# Minibinder mutations against ribosomal protein bL9

The target is large ribosomal subunit protein bL9 from Salinispora arenicola.

Target sequence: MKIILTQEVSGLGAPGDIVEVKNGYGRNYLLPQGFAIAWTKGAEKQVTLIKRARSAREIRDLGHANEVKGQLEGLKVTLKARAGDGGRLFGSVTAAEIVAAVKAAGGPTLDRRRLELPSHIKSIGSYPVRIKLHPEVTAAFDLSVVQG

Starting binder: GSERLVKKIYALIERVIKTGDFSEENIKEVVDLALSVLKEAYKDKEAEEMPKEFIEKLKNRLFKALEEGAIDELEDALIELMAIVVNFAEKAEQ

Computed backbone of the complex, before any changes:
Amino acid sequence: MKIILTQEVSGLGAPGDIVEVKNGYGRNYLLPQGFAIAWTKGAEKQVTLIKRARSAREIRDLGHANEVKGQLEGLKVTLKARAGDGGRLFGSVTAAEIVAAVKAAGGPTLDRRRLELPSHIKSIGSYPVRIKLHPEVTAAFDLSVVQG
Amino acid sequence: GSERLVKKIYALIERVIKTGDFSEENIKEVVDLALSVLKEAYKDKEAEEMPKEFIEKLKNRLFKALEEGAIDELEDALIELMAIVVNFAEKAEQ
Repeated sequence: MKIILTQEVSGLGAPGDIVEVKNGYGRNYLLPQGFAIAWTKGAEKQVTLIKRARSAREIRDLGHANEVKGQLEGLKVTLKARAGDGGRLFGSVTAAEIVAAVKAAGGPTLDRRRLELPSHIKSIGSYPVRIKLHPEVTAAFDLSVVQG
Repeated sequence: GSERLVKKIYALIERVIKTGDFSEENIKEVVDLALSVLKEAYKDKEAEEMPKEFIEKLKNRLFKALEEGAIDELEDALIELMAIVVNFAEKAEQ
């Protein structure tokens, strides 16, 4: 049976975790002790329908994502930023600035929300930037942050 | 009951995922609807019984994924939010 933990259970998980357990363990221990709530048939149906909508969109979008990836690969993107002595920026580089820099370099129009910024960019330098265009398509390009 | 609100949040999440329209406005509306569902379901209960911690954890996960453009994580978090909202609302109204 599927359950949602409401407390930490050693060897099983943390509060909020969705786990599959043997029926006897759930019905005779986890639920009566108040360590979990049962997964309902209504929730299972709704979650299944949402996952179907996700899969249909993902299939539809794959071709376009590969085209955008092809445009990004090998692109050299330069972003001018204000920096102090030693190359430390006065602020962080934003996703919106990166999207603008990609377009200025002749690249495609990107959705800033799909950019993966693994850390805050706080100094002059070269940084790999990733964008998840599709569950099966991730593109990467180099971002050169320079004194402007 | 919370059933009407559950239908609203389901329809919004399905539409957002189906169309791929992952805007900050849409994600905020999803979170607001999730809180509304649980507030209605827990209206006759002590405030500490409402699973606010789980919704706040998912809210932070959603906005982090949105800011980072991690679409797979965003969709996973939306699906998990739907599941938590429905299961806890049904438990509260039993």

All structures and effects described here are model predictions, and none has been tested experimentally.

## Helix 4 and its surroundings

The Phe22→Met/Asp72→Val design is predicted to bind more weakly than the starting binder, which remains the reference. Binder Asp72 forms salt bridges with target Arg54 and Lys132, whereas valine only grazes the target. Met22 trades packing on target Arg57 for a backbone hydrogen bond to Arg113. Either the lost charge pairing or the lost packing could be responsible.

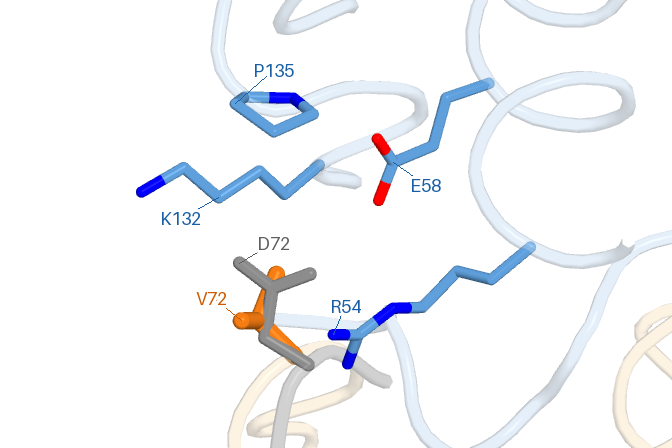
Asp72→Val near target Arg54, Glu58 and Lys132, with the old side chain gray, the new one orange and target residues blue. Only one of the repeated predictions is pictured each time, with dashes for its possible hydrogen bonds; a bond that most other predictions lack is treated as absent in the text.

Introduced into the reference, Ala65→Phe/Glu75→Lys/Glu80→Lys is a large setback for predicted binding and is dropped. The binder can no longer be placed reliably. Its Glu75 pairs with target Arg54 and Arg57, so a lysine there probably meets repulsion, although the other two mutations may contribute.

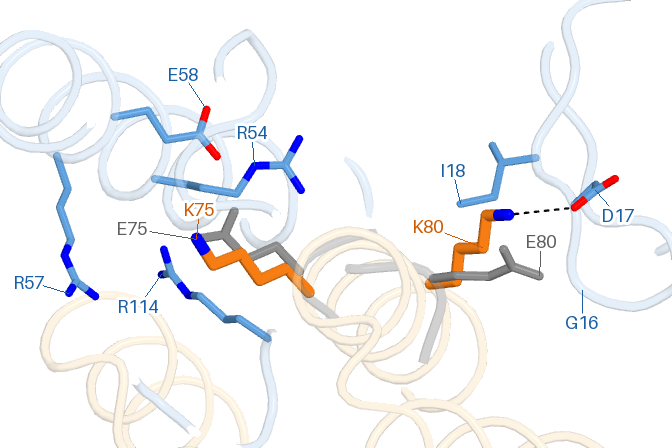
Glu75→Lys/Glu80→Lys with target Ile18, Arg54 and Arg57.

With Ala83→Leu in place, the binder is expected to bind far better, and this design becomes the reference. Alanine rests on target Trp39, while leucine packs against target Ile4, Thr6 and Ile37 in a shifted pose. Binder Asp76 gains contact with target Pro15, and helix 1 rearranges its contacts around target Ile50. The larger hydrophobic side chain probably fills this largely nonpolar patch better.

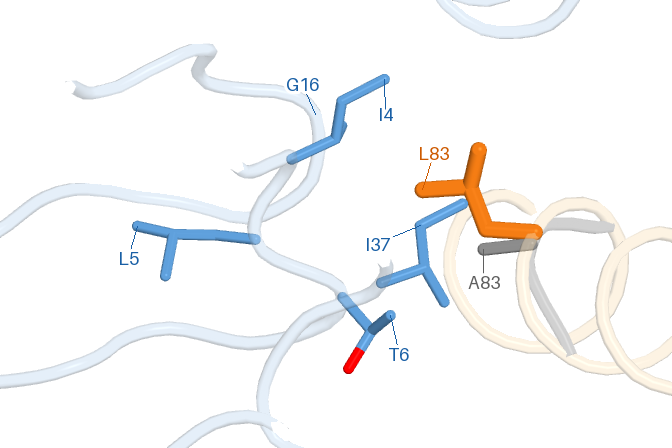
Ala83→Leu among target Ile4, Thr6 and Ile37, with the old binder laid onto the new pose.

The Asn87→Gln design and the reference are predicted to bind about equally, so asparagine stays. Both amides pack on target Ile37, and the extra methylene brings no evident benefit.

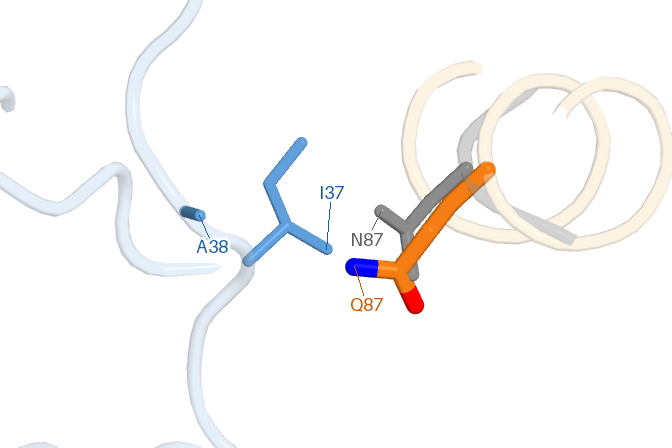
Asn87→Gln beside target Ile37 and Ala38.

Lys18→Ala/Glu75→Asp improves modelled binding and is carried forward. Binder Ala18 gives up packing on target Ala53 but keeps the backbone hydrogen bond to target Arg60. Asp75 retains both salt bridges to target Arg54 and Arg57, though it lies close to the like-charged Glu58. Removing a lysine near these arginines may help, but the contacts do not clearly explain the gain.

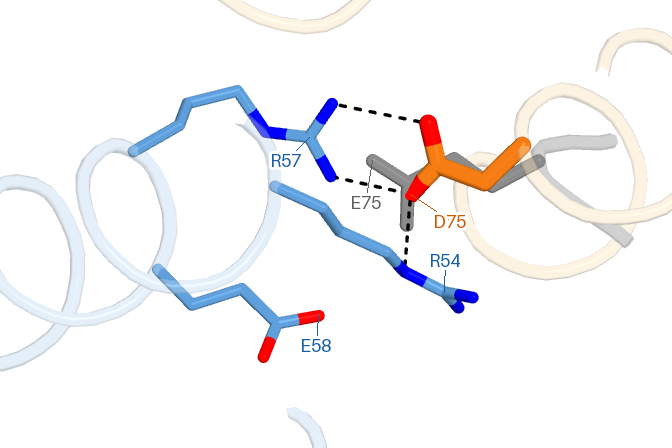
Glu75→Asp with target Arg54, Arg57 and Glu58.

## Helix 1 and the target's Leu49–Ile50 patch

With Glu14→Leu/Ile17→Val, the binder is expected to bind much as before, and the reference is unchanged. Binder Glu14 hardly reaches the target, whereas leucine packs on target Leu49 and Ile50. Val17 keeps isoleucine's contacts and adds target Ala53. The extra packing yields no net gain, and the contacts do not show why.

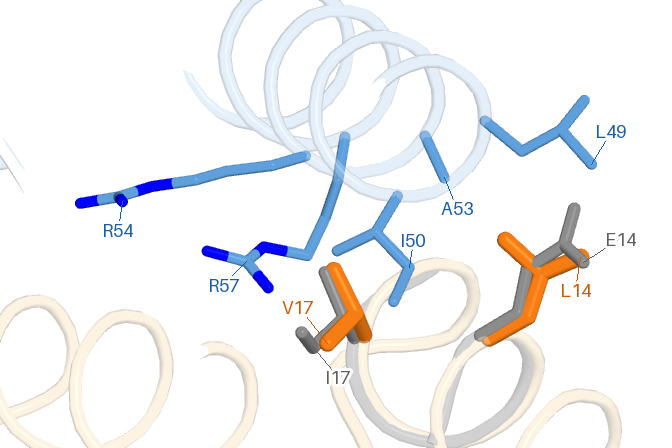
Glu14→Leu/Ile17→Val facing target Leu49, Ile50, Ala53 and Arg54.

The Ala11→Lys/Glu14→Leu/Ile84→Met design is predicted to bind more tightly and takes over as the reference. Binder Leu14 again covers target Leu49 and Ile50, this time with Ile17 retained. Position 11 makes no lasting contact with either side chain, and Met84 packs on target Thr6 as isoleucine does. Leucine suits the hydrophobic patch, but since the previous design also carries it without improving, it cannot take sole credit.

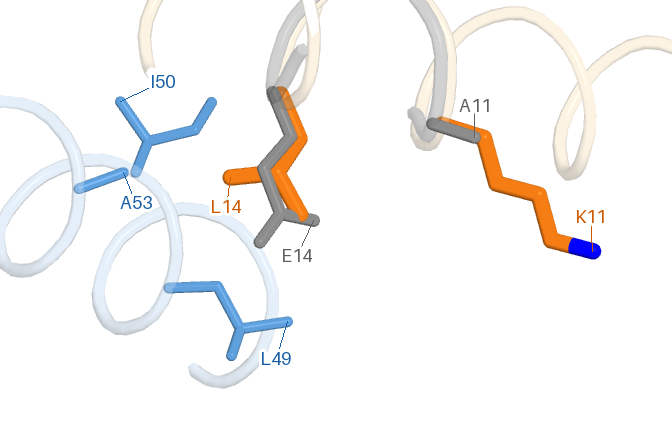
Ala11→Lys/Glu14→Leu near target Leu49, Ile50 and Ala53.

## The arginine-rich face

Asp75→Glu/Met84→Ile, which restores two starting residues, is a setback for predicted binding and is not kept. Binder Glu75 still pairs with target Arg54 and Arg57, and Ile84 still packs on target Thr6. The contacts leave the decline unexplained, but it suggests that Asp75, Met84 or both are useful.

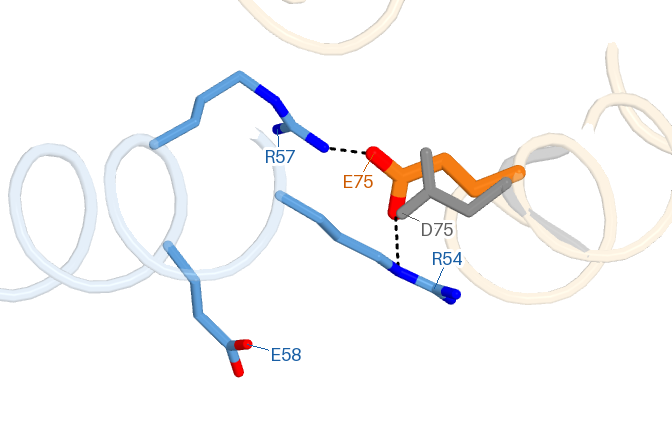
Asp75→Glu beside target Arg54, Arg57 and Glu58.

With Asp75→Asn/Asp76→Met, the binder is expected to bind worse, so both aspartates stay. Binder Asn75 offers a hydrogen bond to target Arg57 in place of two salt bridges. Met76 keeps the packing on target Pro15 but cannot pair with target Arg54. Neutral side chains probably complement this positive surface less well, even though the repulsion between binder Asp75 and target Glu58 disappears.

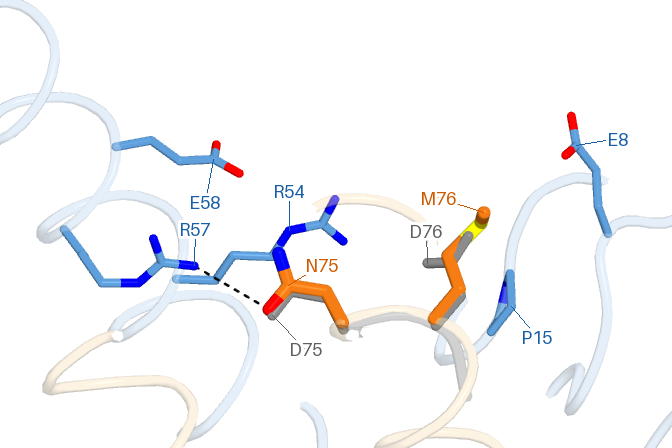
Asp75→Asn/Asp76→Met with target Pro15, Arg54 and Arg57.

The Ile71→Arg design is computed to bind about as well as the reference and is set aside. Binder Ile71 only brushes target Arg57. Arginine gains a salt bridge with target Asp61 but brings its positive charge close to Arg57, and the two effects may cancel.

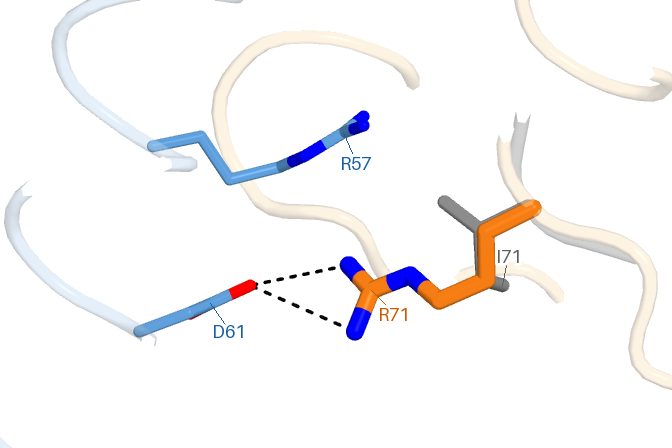
Ile71→Arg near target Arg57 and Asp61.

## Packing along the target helix

Tyr10→Ser/Ile17→Leu lowers predicted binding, leaving the reference as it is. Binder Tyr10 packs on target Gln46, which the small serine scarcely reaches. Leu17 holds on to target Ile50 but loses Arg54, and binder Asp72 also loses its salt bridge to that arginine. Thinner packing at either mutated position could account for the result.

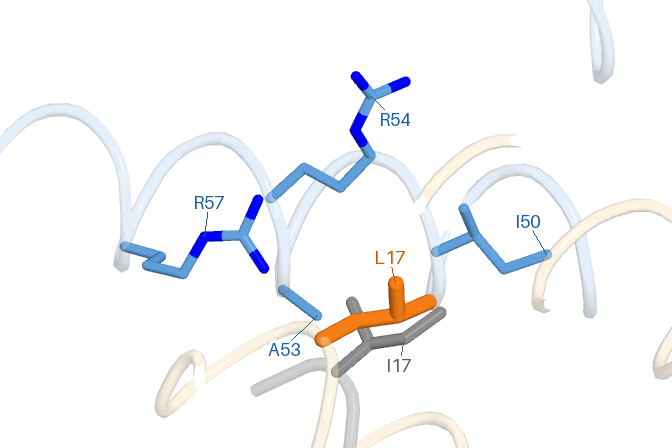
Ile17→Leu with target Ile50, Arg54 and Arg57.

With Tyr10→His/Leu14→Asn/Gly20→Ser, the binder is expected to bind far worse, and the design is discarded. Neither His10 nor Asn14 keeps a stable contact, giving up the packing on target Gln46, Leu49 and Ile50. Ser20, like glycine, only skims target Arg57. The pose shifts, and binder Ile17 and Ala18 lose their backbone hydrogen bonds to target Arg57 and Arg60. The more polar side chains at 10 and 14 probably loosen the hold of helix 1.

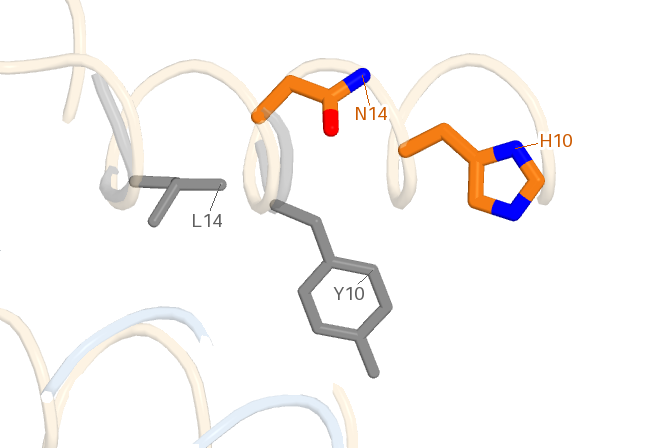
Tyr10→His/Leu14→Asn, with the old binder laid onto the new pose and no target residue near enough to draw.

The Ile79→Val design matches the reference closely in predicted binding, and isoleucine is retained. Both side chains pack on target Pro15 and Ile50, so this hydrophobic site appears to tolerate one carbon fewer.

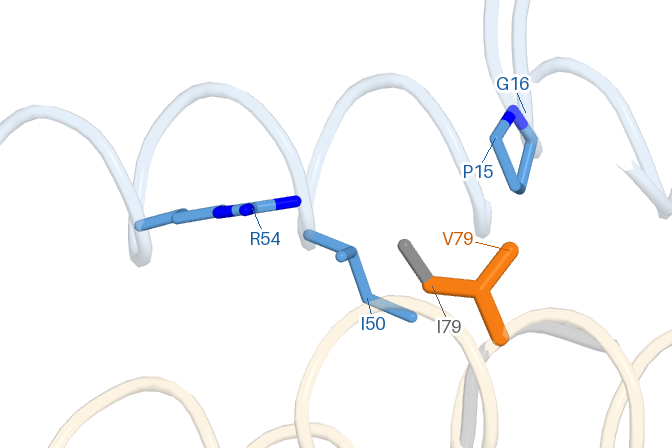
Ile79→Val with target Pro15, Gly16 and Ile50.

Gly20→Gln/Phe22→Trp is a setback for modelled binding and is left out. Binder Gln20 gains packing on target Arg57, but Trp22 largely loses the contact phenylalanine makes there. Binder Asp76 also loses its salt bridge with target Arg54. The bulkier loop may sit less well against the arginines, though neither mutation is tried alone.

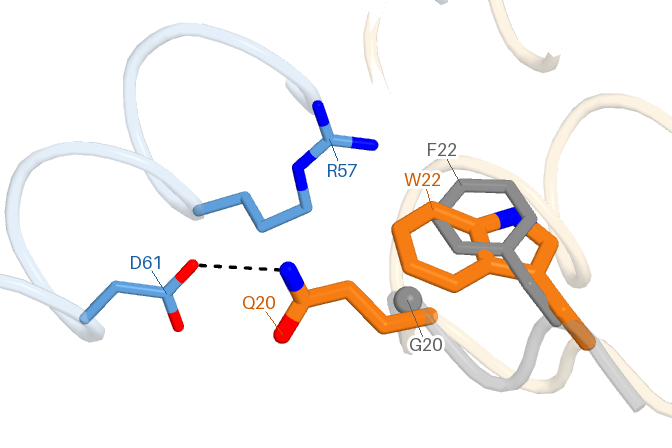
Gly20→Gln/Phe22→Trp near target Arg57 and Asp61.

With Tyr10→Thr/Ile79→Tyr/Glu80→Val, the binder is expected to bind far worse, so the reference stands. Binder Tyr79 keeps the packing on target Pro15 and Ile50 and adds hydrogen bonds to the backbone of target Leu5 and Gly16. However, Thr10 makes little contact with target Gln46, and Val80 loses glutamate's hydrogen bond to target Gln7 and most of its packing. Binder Ile17 also leaves target Ile50. These losses may outweigh the new bonds, or tyrosine may crowd the site.

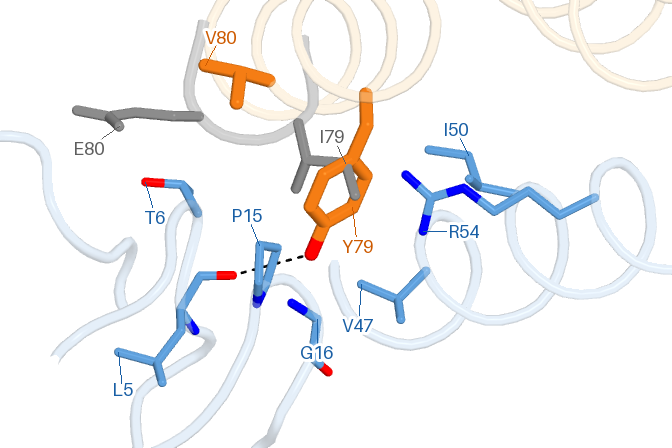
Ile79→Tyr/Glu80→Val among target Leu5, Thr6, Pro15, Gly16 and Ile50.

The Ile17→Leu design is predicted to bind more weakly than the reference and is not adopted. Binder Leu17 keeps the packing on target Ile50 and the backbone hydrogen bond to Arg57, but again loses Arg54. Isoleucine and valine both make that contact, which suggests that a β-branched side chain fits better here.

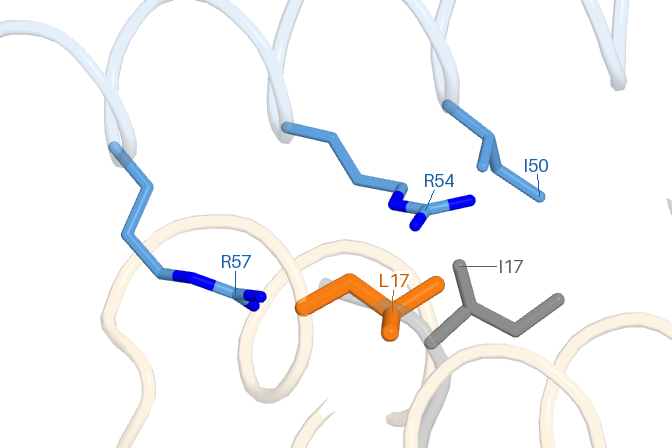
Ile17→Leu beside target Ile50, Arg54 and Arg57.

## The complete interface

The best design carries Ala11→Lys/Glu14→Leu/Lys18→Ala/Glu75→Asp/Ala83→Leu/Ile84→Met. It is predicted to bind far better than the starting binder, with a confidently modelled interface.

Final binder: GSERLVKKIYKLILRVIATGDFSEENIKEVVDLALSVLKEAYKDKEAEEMPKEFIEKLKNRLFKALEEGAIDELDDALIELMLMVVNFAEKAEQ

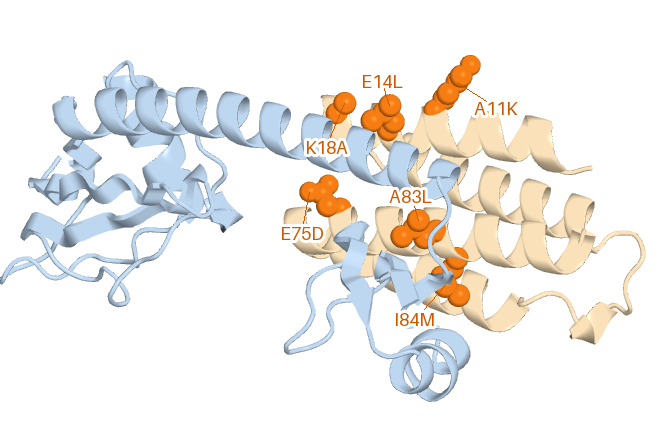
The final complex, with the target pale blue, the binder pale orange and side chains that differ from the start as orange spheres.

The predictions favor a hydrophobic centre flanked by acidic residues. The clearest single gain is leucine at binder position 83, which in the final design packs on target Thr6, Ile37 and Val47. Target Ile50 is best surrounded by aliphatic side chains: leucine at binder position 14, isoleucine at 17, and isoleucine or valine at 79.

Target Arg54 and Arg57 favor acids at binder positions 72, 75 and 76. The best design also keeps Tyr10 on target Gln46, Phe22 on Arg57, Glu80 on Gln7 and Met84 on Thr6, although the evidence for all these choices comes from combined mutations.

Leucine at binder position 17 is disfavored even on its own. Designs that neutralize or reverse the acids, replace Tyr10 with a smaller residue, or enlarge the loop at positions 20 and 22 are also predicted to bind worse.